A phenylalanine sits on a strand of our target, a GNAT family protein, offering a binder both an aromatic ring to pack against and a backbone to pair with. Our binder is a miniprotein of 90 residues. The structures and binding effects we will discuss are all computed rather than measured, and they may be mistaken.

Here is the target: MSDCTSVWFGQLVDTHQSLAHEDRAHVFGIFRLEDGIHLGMVDFSTLARDGFHWGRVGYTIHNQHWQNGYGTEAVDLAMRIAFDDLNFQRIEAHINLDNEASVRLVERVGMSYECTREEFIFENDEWVDHLVYVKTKHRR

And here is the starting binder: RKLESIEGSTSSLSEEEREQLEKLLKRVFDAAASGSSSAVEFSEEEREQLRSLFRKILEAASGDEDAEADVVFVSMSRSGDFKFHFVRLQ

Predicted starting complex, target first:
Amino acid sequence: MSDCTSVWFGQLVDTHQSLAHEDRAHVFGIFRLEDGIHLGMVDFSTLARDGFHWGRVGYTIHNQHWQNGYGTEAVDLAMRIAFDDLNFQRIEAHINLDNEASVRLVERVGMSYECTREEFIFENDEWVDHLVYVKTKHRR
Amino acid sequence: RKLESIEGSTSSLSEEEREQLEKLLKRVFDAAASGSSSAVEFSEEEREQLRSLFRKILEAASGDEDAEADVVFVSMSRSGDFKFHFVRLQ
């Protein structure tokens, strides 16, 4: 519990260049090549390095593209890059309890449910629970 | 079921093309850095510019004018250079 809880506080959103350079966050913009449409983003936040190499994945795929499979392939490729190039060993997704689409997506990319964290993040004037899904480099 | 990707860079673009692409891409990454989840809306002209520049990068990286990909992932390396991964969806 304390390890999962203590890492989330205190990080500030900086410019993309500074965040990537300092290994705090890494962002991928996703575009359809056919027409140049911006489909969405995938990001990784570094939760801890040293002996952990632990990250969090987030993503936003625009609704009209979600059902075309772009979301699954996008997150899957980004996860490979995160394990291989960004040197994470463990990646977590933190998902609102009612977000069934995200649950299906992370399951399709091989993440497994680990726990539910109570009152995990402050959203819309309240602390809300999140599901924790996980994937590790050597089980991928 | 593994996806294959082709890595590309801006090395094949002219200085003017690189500046144009980087200006457009900066809008996406700045929106992400500010915590915005809103899609970045590009004009039709800007989307065509993106499509054309991505195509040039793909062709240079693959060595094939007929190389195909459905999606490109754009990221920034720790050194600040843009990196491109072109993916053919199955």

That phenylalanine is target F31. The binder's second strand runs beside it, with D70, V72 and V74 making backbone hydrogen bonds to target L33, F31 and G29. Both binder helices gather around the ring, while side chains from the second and third strands meet a target helix carrying Y70, E73, L77 and I81. Each step makes one or more replacements in the parent sequence, meaning the best design so far, and only an improvement is carried forward.

We begin with A39R, after which the modelled interface is plausibly as stable as before. Alanine in this binder loop rests against target H62, and arginine does the same, finding no new partner for its length or charge. The parent sequence stays.

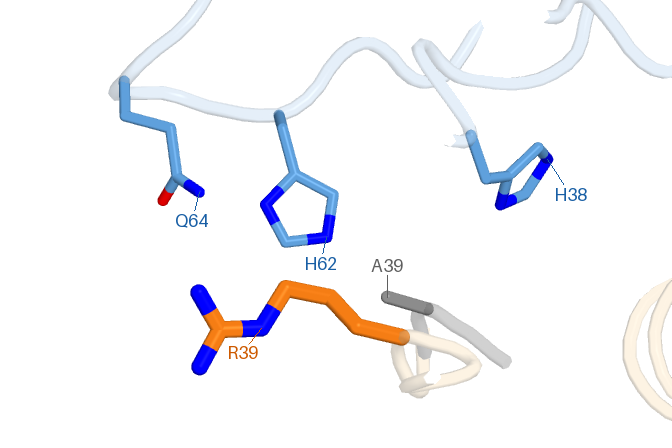
A39R with target H38, H62 and Q64, the old side chain in gray, the new in orange and the target residues in blue. Only one of the repeated predictions is pictured each time, with dashes for its possible hydrogen bonds; some don't hold up in repeat predictions, and the text doesn't count them.

Next is L50Y. Computationally, this variant binds comparably to the parent sequence. Leucine in the second helix lies against target F31; tyrosine keeps that contact and hydrogen-bonds to the backbone of target G36. Binder V72, however, shifts from target F31 to L33, so gains and losses may cancel.

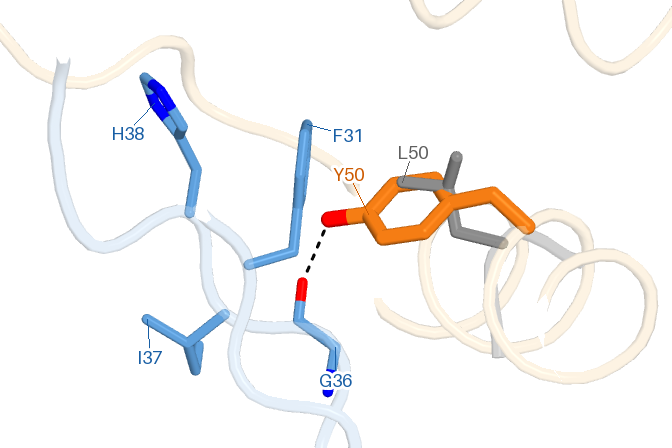
L50Y near target F31, G36, I37 and H38, with the old binder laid onto the new pose.

F29Y likely makes the binder neither tighter nor looser in the prediction. Either ring reaches from the first helix to target H16 and V27, and the added hydroxyl bonds to the V27 backbone. A hydroxyl must give up water to make such a bond, which may leave little net gain.

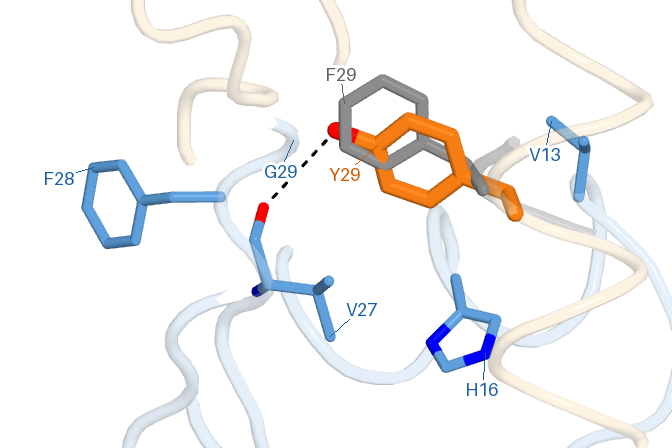
F29Y beside target H16, V27 and F28.

With K2R, A39Q and G80P in place, the target is predicted to be engaged as well as by the parent sequence. Glutamine keeps the loop against target H62 and adds a hydrogen bond to target Q64. Positions 2 and 80 give up only glancing contacts, with target R80 and Q17. None of these replacements is kept.

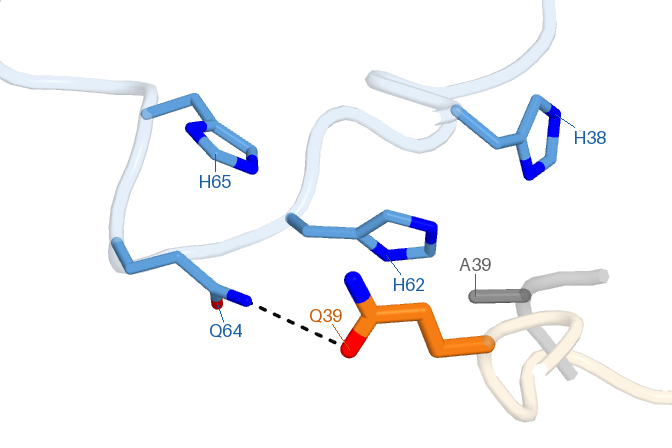
A39Q among target H38, H62, Q64 and H65.

After L3E, V74Y and K83Y, the modelled interface is plausibly less stable. Glutamate in the first strand has no lasting contact where leucine grazed target E73, D76 and R80. Tyrosine 74 preserves the strand pairing and adds packing on target G29, while tyrosine 83, in the third strand, reaches target F28. Repulsion near the target's acids or crowding at the paired strand could be responsible, but this step cannot separate them.

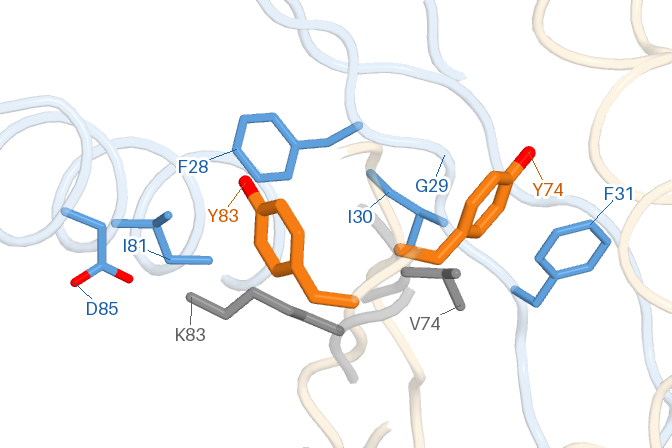
V74Y and K83Y with target F28, G29, F31, I81 and D85.

Now take S75V, whose computed binding is on a par with the parent sequence. Serine and valine both lean from the second strand onto target F28, so the more hydrophobic side chain brings no evident benefit.

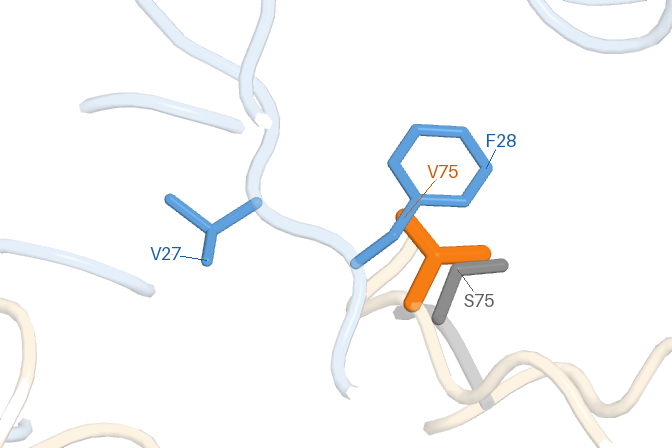
S75V next to target V27 and F28.

L3I is expected to leave binding neither tighter nor looser. Isoleucine settles against target D76 and L77, on a helix that leucine only brushes. Closer contact here is apparently not enough on its own.

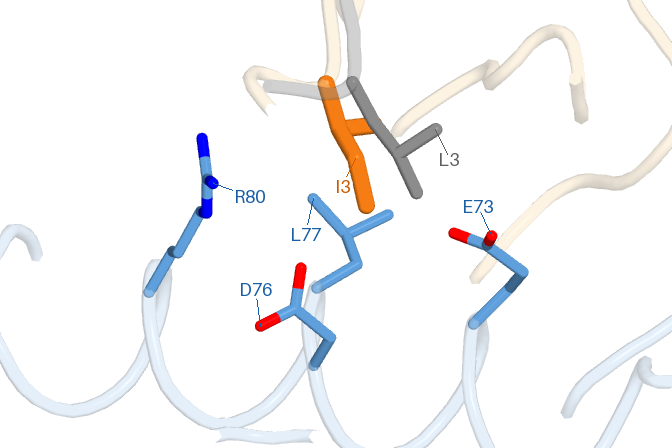
L3I facing target E73, D76, L77 and R80.

With A33L, F54L and F86M, predicted engagement matches that of the parent sequence. In the first helix, leucine 33 extends the contact with target H16 to L12 and T15. Meanwhile position 54, in the second helix, lets go of target F31, and position 86, in the third strand, leaves target L33. Packing seems to be traded from one patch to another.

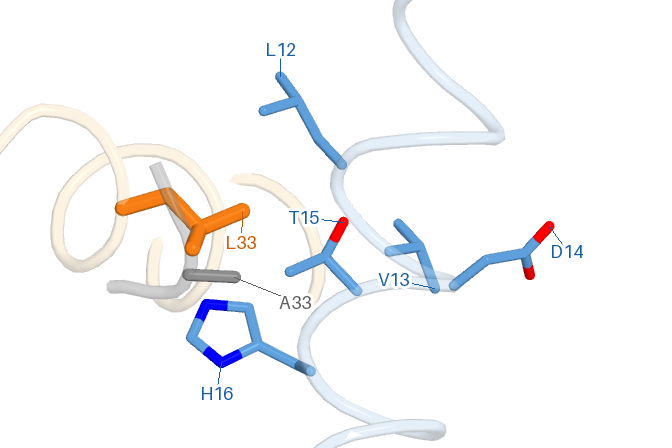
A33L alongside target L12, T15 and H16.

The computed interface after R47E is plausibly just as stable. Arginine in the second helix lies across target G36 and I37, and glutamate retains only G36. The arginine has no salt bridge to the target to lose, which may be why reversing its charge is tolerated.

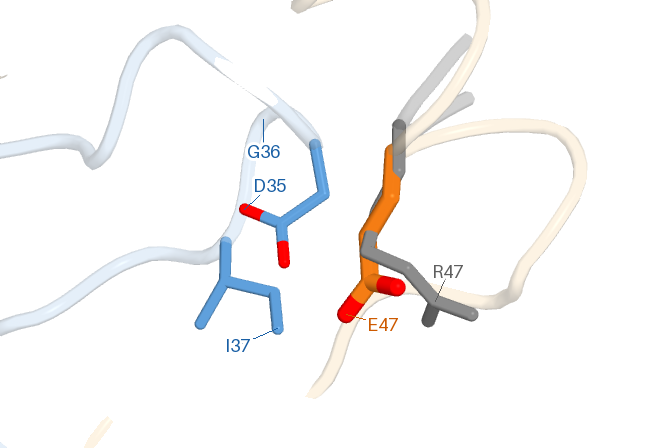
R47E by target D35, G36 and I37.

The next step combines V28Q, R51Q and L89M, and computationally it binds much like the parent sequence. Glutamine 28, in the first helix, leaves target F31 and hydrogen-bonds to target H38. Glutamine 51, in the second, bonds to the backbone of target L33 and E34. Methionine 89 keeps leucine's contacts with target Y70 and E73. Again, extra hydrogen bonds bring no clear advantage, and we stay with the starting binder.

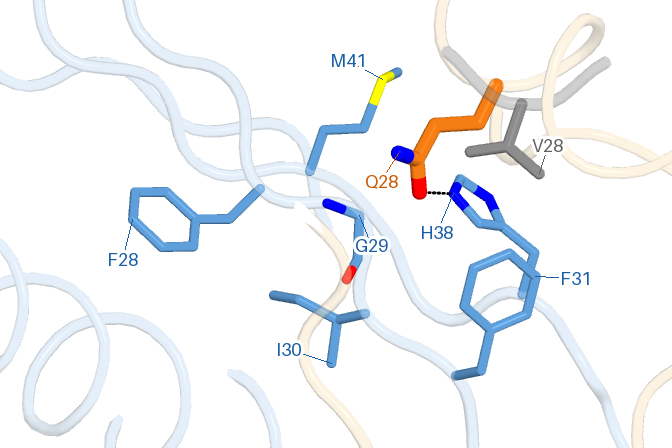
V28Q with target G29, F31, H38 and M41.

V71Y is predicted to make a tighter binder than the parent sequence. Valine in the second strand reaches only target Y70. Tyrosine spans target L39, Y70, E73 and L77, and hydrogen-bonds to E73. Nearby, binder F73 gains target I81, and binder H85 bonds to target D85. Because this replacement comes alone, we can credit it: the ring probably fills space that valine leaves open, with a polar tip suited to the neighbouring acid. This variant becomes the parent sequence.

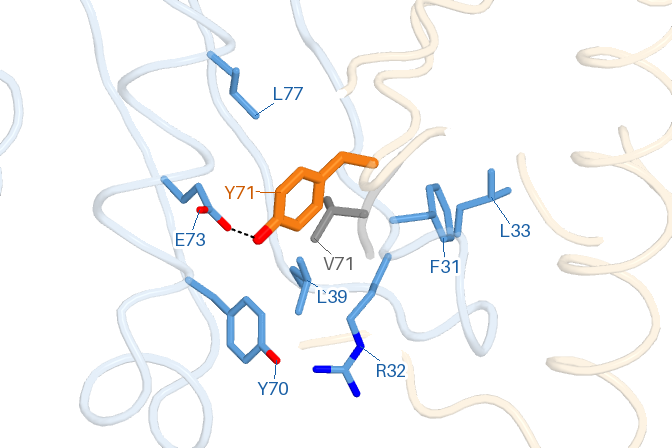
V71Y among target L39, Y70, E73 and L77.

With F42L, V72A and L89M, the target is engaged about equally well in the prediction. The binder loop at 42 loses target H38, while methionine 89 preserves the third strand's packing on target E73 and L77. Alanine 72 no longer packs against target F31 but keeps the backbone bond to it, suggesting that the valine side chain is dispensable. The parent sequence is unchanged.

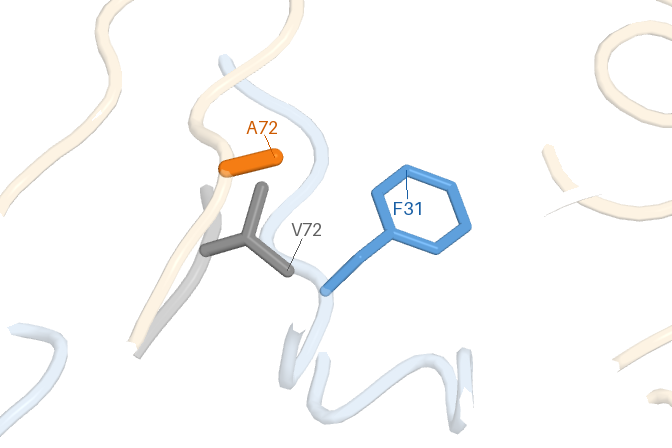
V72A beside target F31.

After L3V, A39V and H85R, the modelled interface is plausibly more stable. Position 3, already against target R80, adds target L77, and position 39 stays on target H62. In the third strand, arginine 85 keeps target I81 and turns histidine's hydrogen bond with target D85 into a salt bridge. That charge pairing is an appealing explanation, but no variant isolates it. All three replacements enter the parent sequence.

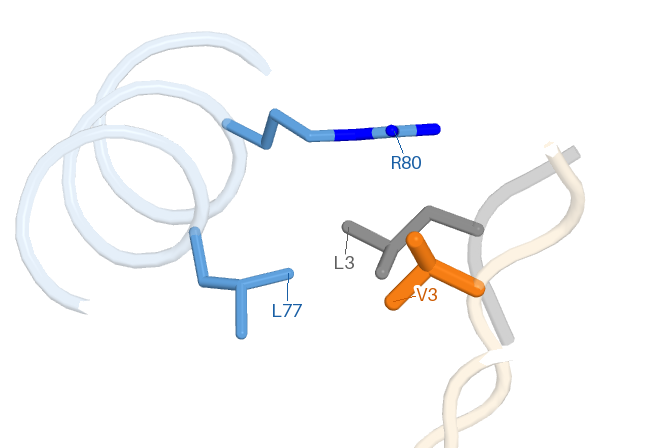
L3V with target L77 and R80.

Then comes V74I, with computed binding comparable to the parent sequence. Both side chains are beta-branched and suit a strand. Both residues also pair with the backbone of target G29 and touch target F31, so the extra carbon changes little.

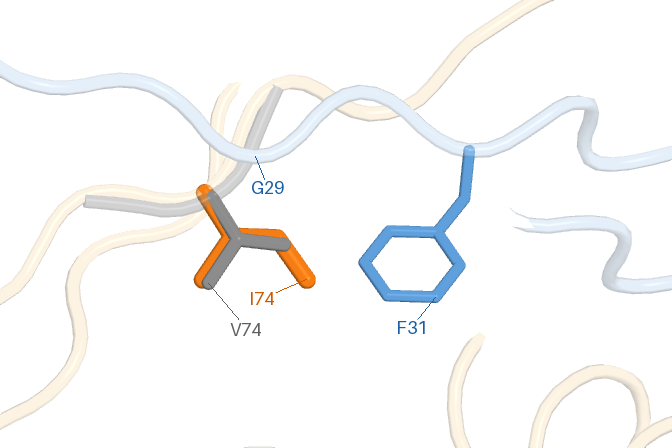
V74I next to target G29 and F31.

Y71E, S77D and R78A are predicted to make a far looser binder. Glutamate 71 retains target L39 but loses Y70, E73 and L77. Aspartate 77 merely skims target Q17. In the following loop, alanine 78 loses arginine's hydrogen bonds to target H21 and E22, though its backbone finds target Q17. Exchanging a well-packed ring for a negative charge near target E73 is probably costly, but the other replacements may share the blame. We keep the parent sequence.

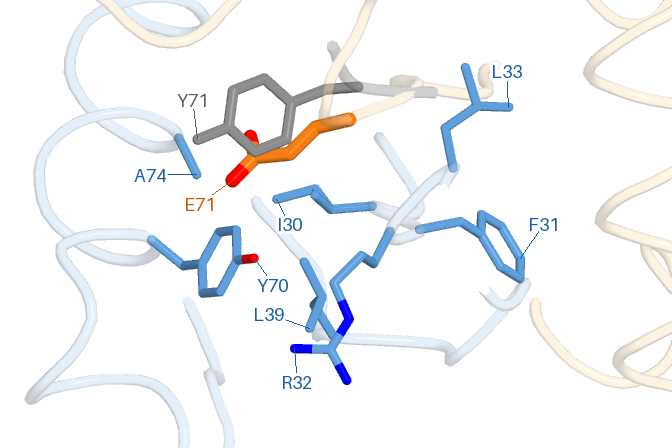
Y71E with target F31, L33, L39, Y70 and A74.

With Y71F, V72H and V74A, predicted engagement is far worse than for the parent sequence. The binder cannot be placed reliably on the target, so we have no new contacts to interpret. All three lie in the pairing strand: position 71 loses the hydroxyl suited to target E73, and both valines beside target F31 are replaced. Disturbing them together may undermine the pairing.

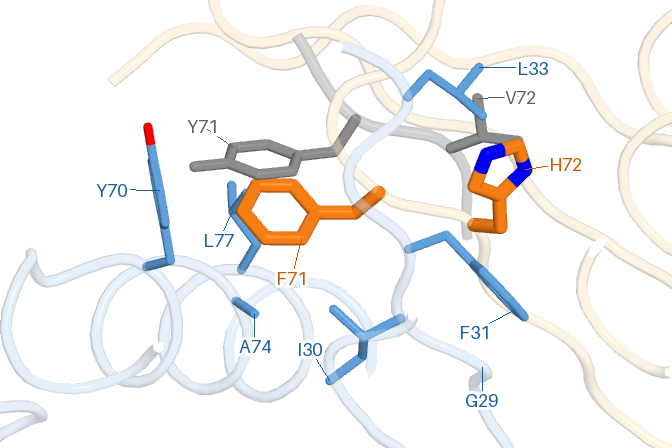
Y71F and V72H with target G29, F31, L33, Y70 and L77.

The modelled interface after V3D, V39S and F73Y is plausibly far less stable. Aspartate 3 loses valine's hold on target L77 and R80, while serine 39 remains on target H62. Tyrosine 73 keeps the second strand's contacts with target F28, I30, L77, A78 and I81, and bonds to the backbone of target A74. A hydroxyl in that hydrophobic pocket may cost more than its bond repays, although the acid at position 3 is also a suspect.

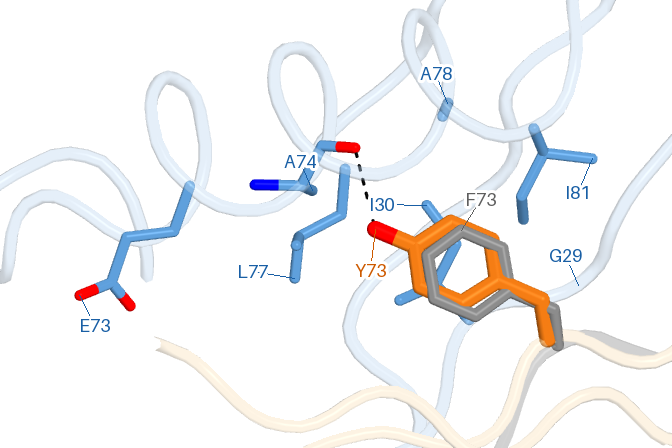
F73Y among target I30, A74, L77, A78 and I81.

Now consider F42I, R51M and F54A. Computationally, this variant binds comparably to the parent sequence. Positions 42 and 54 keep only faint contact with target H38 and L33, and alanine 54 loses target F31. Methionine 51 shifts from target E34 and D35 to D35 and G36. Binder V28 picks up target F31 and binder R55 bonds to the target L33 backbone, perhaps compensating. These replacements are left behind.

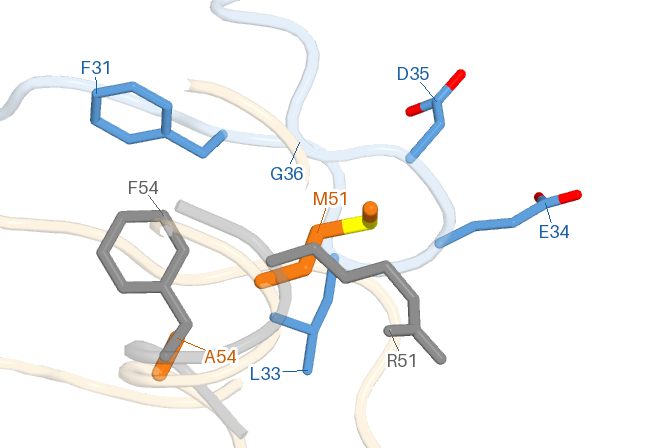
R51M and F54A near target F31, L33, E34, D35 and G36.

The best design overall therefore carries L3V, A39V, V71Y and H85R. It is predicted to bind far better than the starting binder, with a confidently modelled interface.

Here is its sequence: RKVESIEGSTSSLSEEEREQLEKLLKRVFDAAASGSSSVVEFSEEEREQLRSLFRKILEAASGDEDAEADYVFVSMSRSGDFKFRFVRLQ

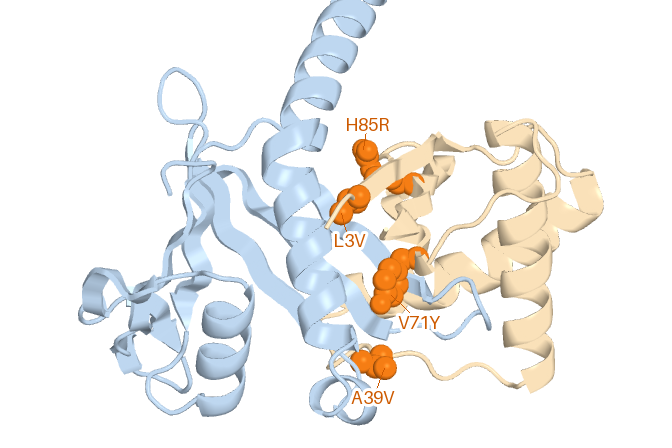
The whole final complex, with the target pale blue, the binder pale orange and the side chains that differ from the start as orange spheres.

So what does this target want? The predictions favor a binder strand paired through positions 70, 72 and 74 with target L33, F31 and G29, and carrying aromatic rings toward the target helix. Tyrosine at binder position 71 has the clearest support, combining broad packing with a hydrogen bond to target E73. Phenylalanine at 73 occupies the adjacent hydrophobic pocket, and valine or isoleucine serves at 74. Valine at 3 and arginine at 85, opposite target D85, are favored as part of a set with valine at 39. Binder L25, L50 and F54 cover target F31, although the helices tolerate considerable change, and their added hydrogen bonds bring no predicted gain.

The warnings all come from combined replacements, so we should hold each one loosely. The predictions disfavor designs with an acid at binder position 3 or 71, a hydroxyl on the ring at 73, a bulky tyrosine at 74, or positions 71, 72 and 74 changed together to phenylalanine, histidine and alanine. They favor keeping the paired strand intact, packing closely against the target helix, and offering that helix's acids a hydrogen-bond donor or a positive charge.